Mutating a helical minibinder against a RatA family toxin

The binder covered a largely nonpolar surface of its target, where a helical stretch lay beside strands and loops bearing a few charged side chains. The target was a type II toxin-antitoxin system RatA family toxin from Rhodospirillales, possibly a single domain of it. All structures and binding effects described here were computed, so however reasonable they look, they remain unmeasured predictions.

Target sequence: MTTHRETRFVLVPTEHLFDLVNDVERYPSYLSLWRSAHVYEREESGYYTDQEIGLGPIRESFRTHTIFERPSSIDVTSIDPLFKRFHIRWDFTTVRSGTRVVIALTWAVHSRLLQHAIDAALPMTTKRMVVAFEEEARRLRPRSVGSQASPAEKS

Starting binder, 69 residues: NEELSEEEREEIERKEKLLEKLLKELEEEFEEYKKKNGEGGDDEIAKQYKSAINIFKILLYQLMEMRKQ

A model of the two together, with the target as the first chain:
Amino acid sequence: MTTHRETRFVLVPTEHLFDLVNDVERYPSYLSLWRSAHVYEREESGYYTDQEIGLGPIRESFRTHTIFERPSSIDVTSIDPLFKRFHIRWDFTTVRSGTRVVIALTWAVHSRLLQHAIDAALPMTTKRMVVAFEEEARRLRPRSVGSQASPAEKS
Amino acid sequence: NEELSEEEREEIERKEKLLEKLLKELEEEFEEYKKKNGEGGDDEIAKQYKSAINIFKILLYQLMEMRKQ
Repeated sequence: MTTHRETRFVLVPTEHLFDLVNDVERYPSYLSLWRSAHVYEREESGYYTDQEIGLGPIRESFRTHTIFERPSSIDVTSIDPLFKRFHIRWDFTTVRSGTRVVIALTWAVHSRLLQHAIDAALPMTTKRMVVAFEEEARRLRPRSVGSQASPAEKS
Repeated sequence: NEELSEEEREEIERKEKLLEKLLKELEEEFEEYKKKNGEGGDDEIAKQYKSAINIFKILLYQLMEMRKQ
């Protein structure tokens, strides 16, 4: 079982960032790995998803259960047979100039080879996804007069 | 100057090579499984091998994209 944790400071309002991360059906429009996402069985503080990631002809589907407390936390679990455990915890905290985001991932799989692969790649992939969320959040917020696009922003 | 340092690119490249090696091992394990069971590739264990192989390929692609940035 492996755990990875990241902290990032994002210059957008907390509610805005929370709502972006919690809007899973929009992921395919700005996360290039995502092919489709469908939310179902919505309740007051939770929902289920069917998601598909892909790369050319390679496709992998997975199901998640989400529980959330707006705007402070999101908990995502997977029950796919490939995983013994898969959990993502998002924590959003308002700070002076934006939002402090803490992401904690825990995963375990049955295959040792797959475990090594995920251990090697998932932390860097997670960083890339968080950057993509930040870029999308900035793109969607109303621009202040005189604000400039960052040349370091990546699609 | 935080794109990727040369050290970071080298670390990603080492991870790519590790994943390529592990993917080959997984593919060989799946081929061995198929030989022992004499089946096509439609049972639950075969489906798990296929899914794991696909996940490896996706992860490898992600690392390759990061290295080229």

The starting binder laid its first helix along target L113, H116 and A117. Its second helix spanned the target's helical surface from L113 to R128 and reached across to target L33, I53, L55, I58 and E60. Each variant was built from and compared with the reference, the best design up to that point.

1. The first variant changed the binder's E to Q at position 3 and N to I at position 54. E3, in a loop, had no steady target contact, while N54 lay against target I58 and E60 and hydrogen-bonded to the latter. The variant was predicted to bind worse and was dropped. No reliable pose emerged, so its contacts could not be read. Isoleucine cannot supply that hydrogen bond, a plausible cause, although the mutations were not separated.

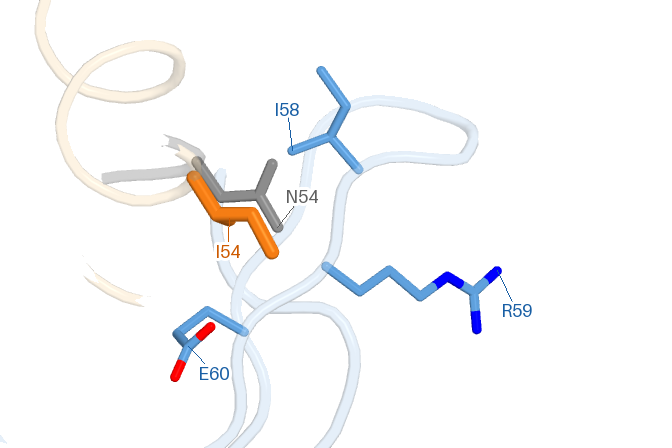
Binder N to I at position 54 near target I58, R59 and E60, with the old side chain in gray, the new one in orange and target residues in blue. These views use one predicted model apiece and draw its polar contacts as dashes; the text goes by what most predictions agree on, which may be fewer bonds.

2. S to R at position 51, in the second helix, replaced a serine that hydrogen-bonded to target E60. Predicted to bind better, this variant became the reference. R51 formed salt bridges with target E60 and D80 and a hydrogen bond to the backbone of target S61. Elsewhere, binder I55 gained contact with target L82, and binder Q69 hydrogen-bonded to target R128. A long, positive side chain probably suited this acidic patch because it could reach both carboxylates.

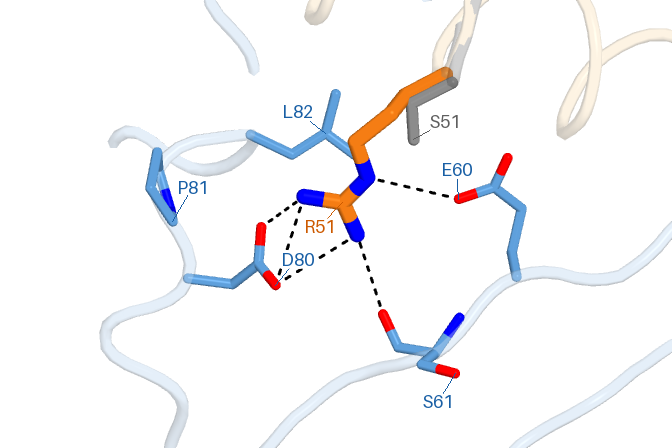
Binder S to R at position 51, with target E60, S61, D80, P81 and L82.

3. R to Q at position 51 exchanged the arginine bridging target E60 and D80 for a neutral amide. The prediction was for worse binding, and arginine stayed. Q51 hydrogen-bonded to target E60 and touched target L82, but the salt bridges and backbone bond were gone, as was the contact of binder I58 with target E60. Both serine and glutamine could bond to E60, which suggested that arginine's advantage lay in charge and reach.

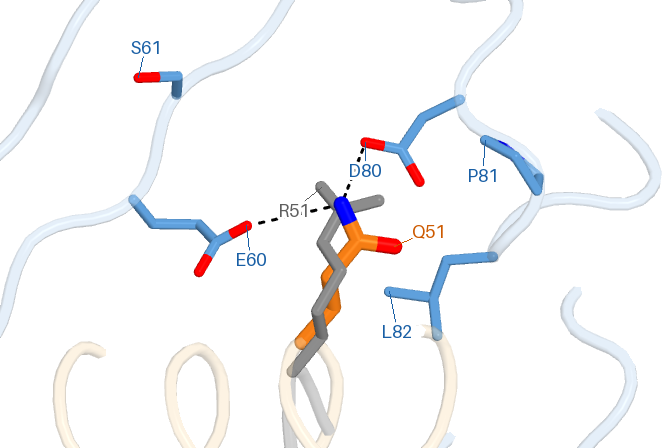
Binder R to Q at position 51, with target E60, S61, D80, P81 and L82.

4. Two mutations in the second helix came together, I to T at position 55 and L to I at position 63. Binder I55 had touched target L82 and L114, and binder L63 had rested on target A121. The pair was predicted to bind worse, and neither was kept. T55 retained only target L114, while I63 met target M124 as well as A121. A hydroxyl in a nonpolar setting may have been costly, but the branched isoleucine could also have been responsible.

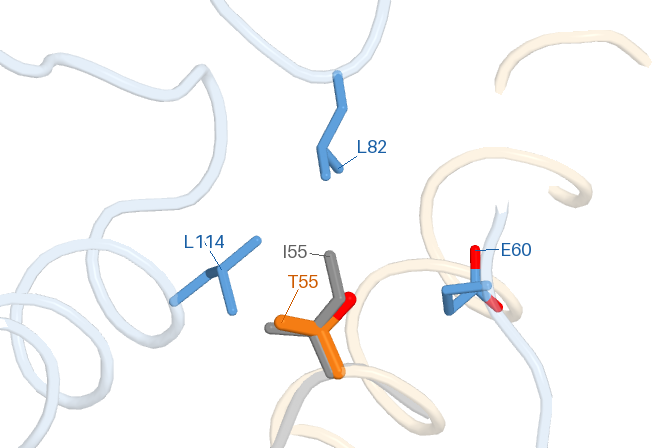
Binder I to T at position 55, with target E60, L82 and L114.

5. This variant combined Y to D at position 61 with L to M at position 63, where the old residues contacted target L55 and A121, respectively. It was predicted to bind about as well as the reference, which remained in place. Each new side chain kept the same partner. Binder I55 picked up target E60, and binder Q69 lost its hydrogen bond to target R128. Both substitutions appeared tolerable in this background, unless their effects cancelled.

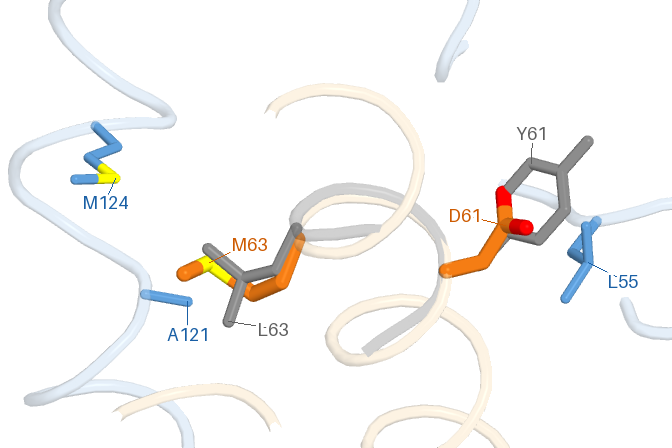
Binder Y to D at position 61 and L to M at position 63, with target L55, A121 and M124.

6. In the first helix, L to I at position 22 altered a residue lying against target H116. The variant was predicted to bind far worse and was discarded. I22 touched target H116 and A117, but binder K15 lost its hydrogen bond to the backbone of target A120, and binder I55 left target L82 and L114. Losses on both helices suggested that branching close to the backbone had shifted how the binder sat.

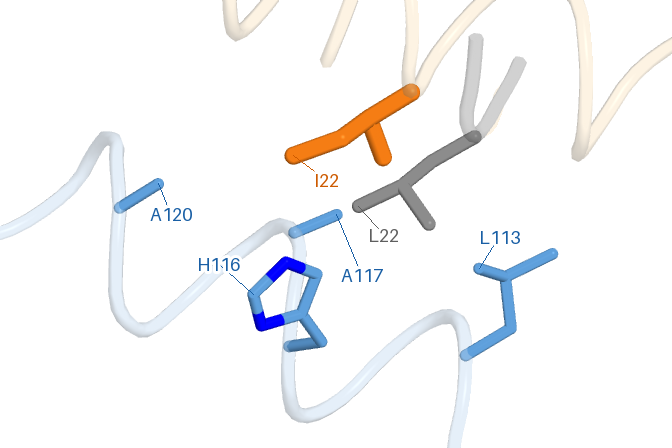
Binder L to I at position 22, with target L113, H116, A117 and A120.

7. L to Y at position 22 was paired with L to A at position 59. The first leucine touched target H116, and the second nestled among target A117, I118 and A121. Worse predicted binding ruled the pair out. Y22 reached target L113 as well as H116, whereas A59 kept only target A121. Binder L19 gained target A120, but the hydrogen bonds from binder K15 and Q69 disappeared. Alanine probably left a nonpolar hollow underfilled, though the tyrosine may have contributed.

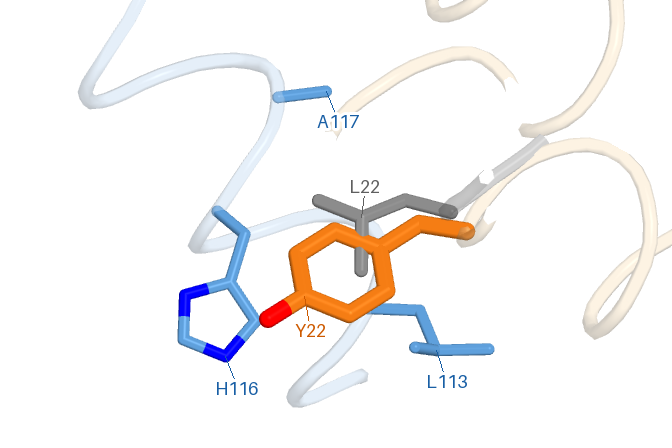
Binder L to Y at position 22, with target L113, H116 and A117.

8. I to V at position 55 trimmed a methyl group from the side chain touching target L82 and L114. This variant was predicted to bind better and took over as the reference. V55 kept only target L114, and binder A52 lost its contact with that residue, so the contacts did not explain the gain. Similarly sized threonine had also lost target L82 in variant 4. A small, fully nonpolar side chain may have fitted best, although that earlier variant carried a second mutation.

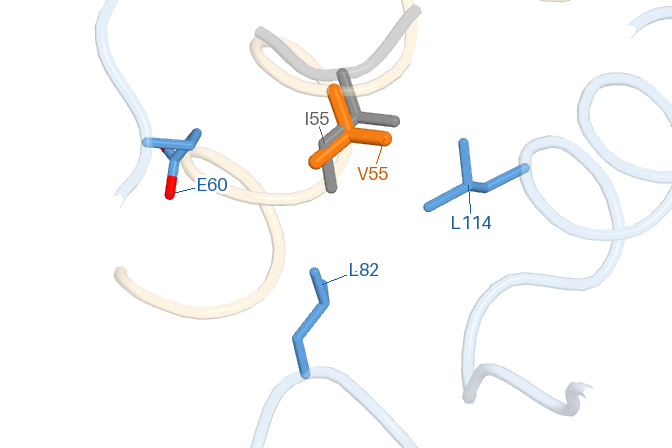
Binder I to V at position 55, with target E60, L82 and L114.

9. The next mutation was L to R at position 59, whose leucine then lay against target A117 and I118. The model predicted far worse binding, and leucine was retained. The complex could not be placed with confidence. Burying a long, charged side chain on this nonpolar surface was probably too costly. Together with the alanine in variant 7, this pointed to a need for nonpolar bulk.

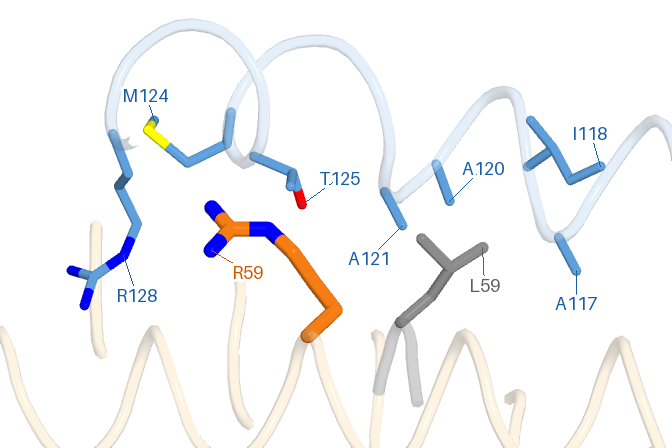
Binder L to R at position 59, with target A117, I118, A120, A121, M124, T125 and R128.

10. E to K at position 11 reversed the charge of a first-helix residue touching target M124. It was predicted to bind worse and was not carried forward. K11 made no lasting target contact, and binder K15 stopped packing against target A120, although binder L22 gained target A117. The lysine may have been repelled by binder K15, one helical turn away, loosening this end of the interface.

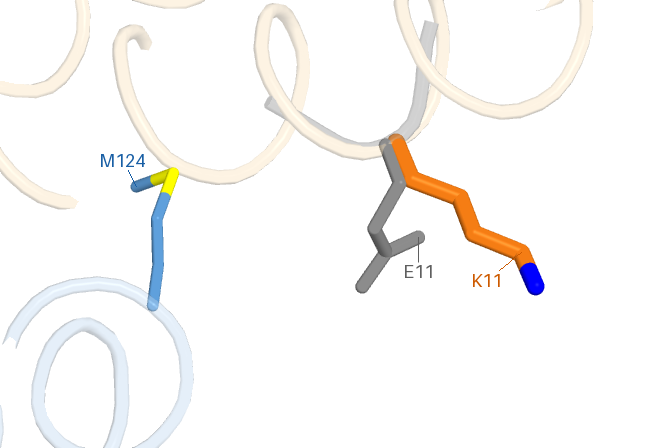
Binder E to K at position 11, with target M124.

11. Near the end of the second helix, E to I at position 65 accompanied M to I at position 66. E65 only grazed target R128, while M66 lay against target M124 and R128. The variant was predicted to bind better, and both mutations entered the reference. I65 had no steady target contact, whereas I66 touched target M124, T125 and R128. Binder V55 and L59 also reached target W107, and binder L19 gained target A120. Closer nonpolar packing was a likely reason, but neither mutation could be credited alone.

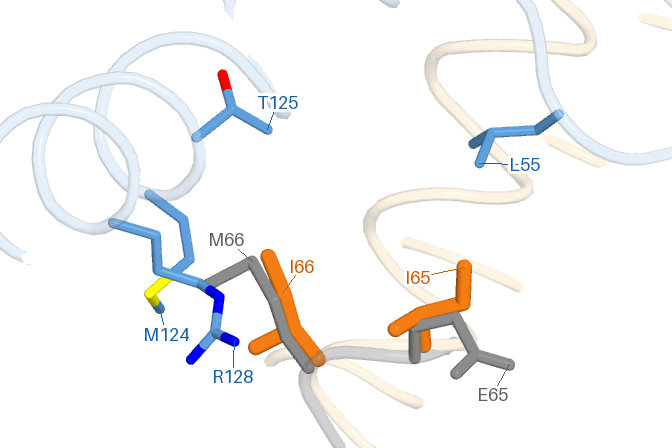
Binder M to I at position 66 and E to I at position 65, with target L55, M124, T125 and R128.

12. This variant carried E to Q at position 27 and I to F at position 58. Binder E27 made no persistent target contact, and binder I58 touched target I53 and I58. Predicted binding was better, making this the new reference. Q27 still had no steady partner, but F58 spread across target L33, I53, G54, L55, I58 and E60. Binder K15, L22 and Y61 gained target M124, A117 and L33, respectively, while binder L19 lost target A120. The ring plausibly filled space left open by the target's glycine, though it was not tested apart from Q27.

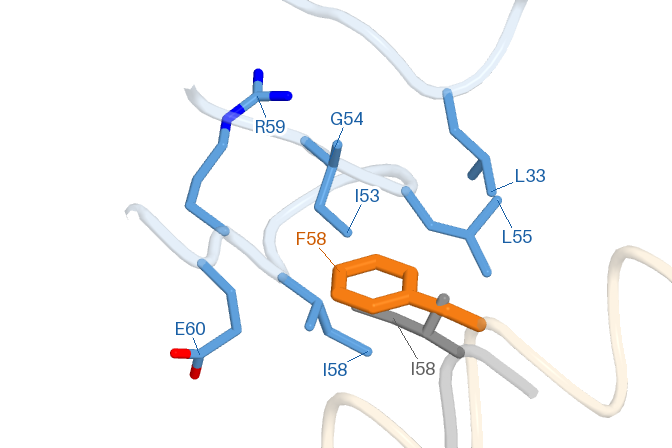
Binder I to F at position 58, with target L33, I53, G54, L55, I58, R59 and E60.

13. I to A at position 12 and Y to G at position 61 shrank a side chain on each helix. I12 had contacted target M124, and Y61 had covered target L33 and L55. The result was predicted to bind worse, leaving the reference unchanged. A12 still met target M124, but G61 merely brushed target L55. Binder F58 lost target L33, and binder K15 lost target M124. Since aspartate at position 61 had seemed tolerable earlier, glycine's missing side chain and tendency to destabilize helices were likelier causes than a strict need for tyrosine. A12 may have shared the blame.

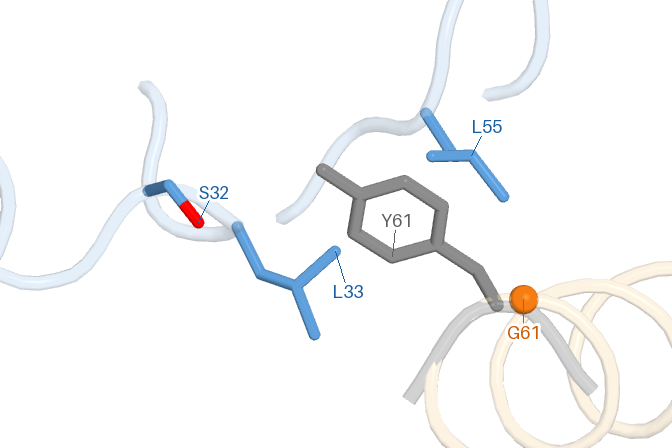
Binder Y to G at position 61, with target S32, L33 and L55.

14. L to Y at position 63 put an aromatic ring where leucine touched target A121 and M124. This mutation was predicted to bind far worse and was set aside. Y63 kept both partners, yet binder K15, F58 and Q62 lost target M124, L33 and T125, respectively. The rigid ring probably wedged neighboring residues away from the target, in a space that had apparently accepted flexible methionine.

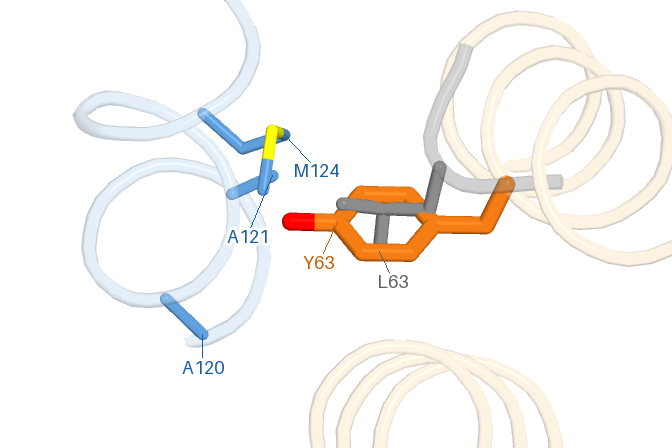
Binder L to Y at position 63, with target A120, A121 and M124.

15. E to K at position 29 came with L to F at position 63. E29 made only glancing contact with target L113, and L63 sat on target A121 and M124. The combination was predicted to bind worse, so the reference stood. K29 settled against target L113 and F63 kept the leucine's partners, but binder K15 and Q62 again lost target M124 and T125. The repeated losses suggested crowding by the ring. The milder decline than with tyrosine could have reflected the absent hydroxyl or the added lysine.

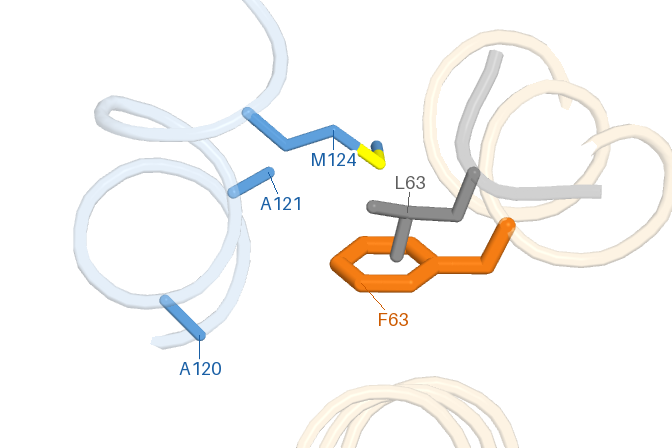
Binder L to F at position 63, with target A120, A121 and M124.

16. L to F at position 19 enlarged a first-helix residue resting on target A117. The prediction was for far worse binding, and the mutation was rejected. F19 touched target A117, A120 and A121. Binder Q48 gained a hydrogen bond to the backbone of target P81, and binder V55 met target L82. However, binder K15, Q62 and L63 lost target M124, T125 and A121, respectively. The ring appeared to win its contacts by displacing neighbors from the target helix.

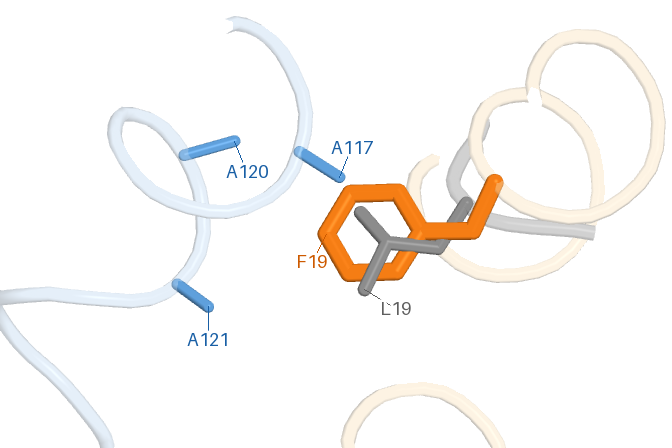
Binder L to F at position 19, with target A117, A120 and A121.

The best design overall was variant 12, which had a confidently modelled interface and was predicted to bind far better than the start. It carried the new residues Q27, R51, V55, F58, I65 and I66.

Final binder: NEELSEEEREEIERKEKLLEKLLKELQEEFEEYKKKNGEGGDDEIAKQYKRAINVFKFLLYQLMIIRKQ

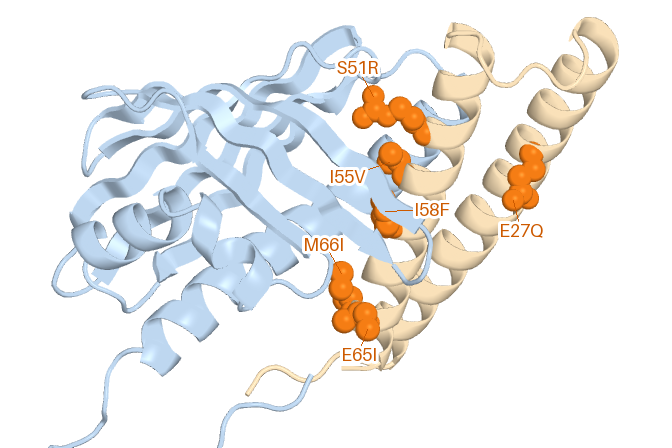
The whole final complex, with the target in pale blue, the binder in pale orange and side chains that differ from the start as orange spheres.

Along the target helix, the predictions favored medium-sized aliphatic side chains: leucine at binder positions 19, 22, 59 and 63, and valine at 55. Binder L26 and F56, never varied, covered target L113 and its surroundings. At the other end of this surface, isoleucine at binder position 66 lay on target M124 and R128, and glutamate was preferred to lysine at binder position 11.

On the strand side, the predictions favored arginine at binder position 51 for target E60 and D80, with the hydrogen-bonding binder N54 retained beside it. The broad patch around target L33, I53, G54 and L55 appeared to suit phenylalanine at binder position 58. The evidence for positions 54, 58 and 66 came only from paired mutations.

The predictions argued against aromatic rings at binder positions 19 and 63, isoleucine at 22 and a positive charge at 59. Less certainly, they also disfavored alanine at 59, threonine at 55 and glycine at 61. Extra bulk appeared welcome over the target's strands, whereas along its alanine-rich helix it tended to cost neighboring residues their contacts.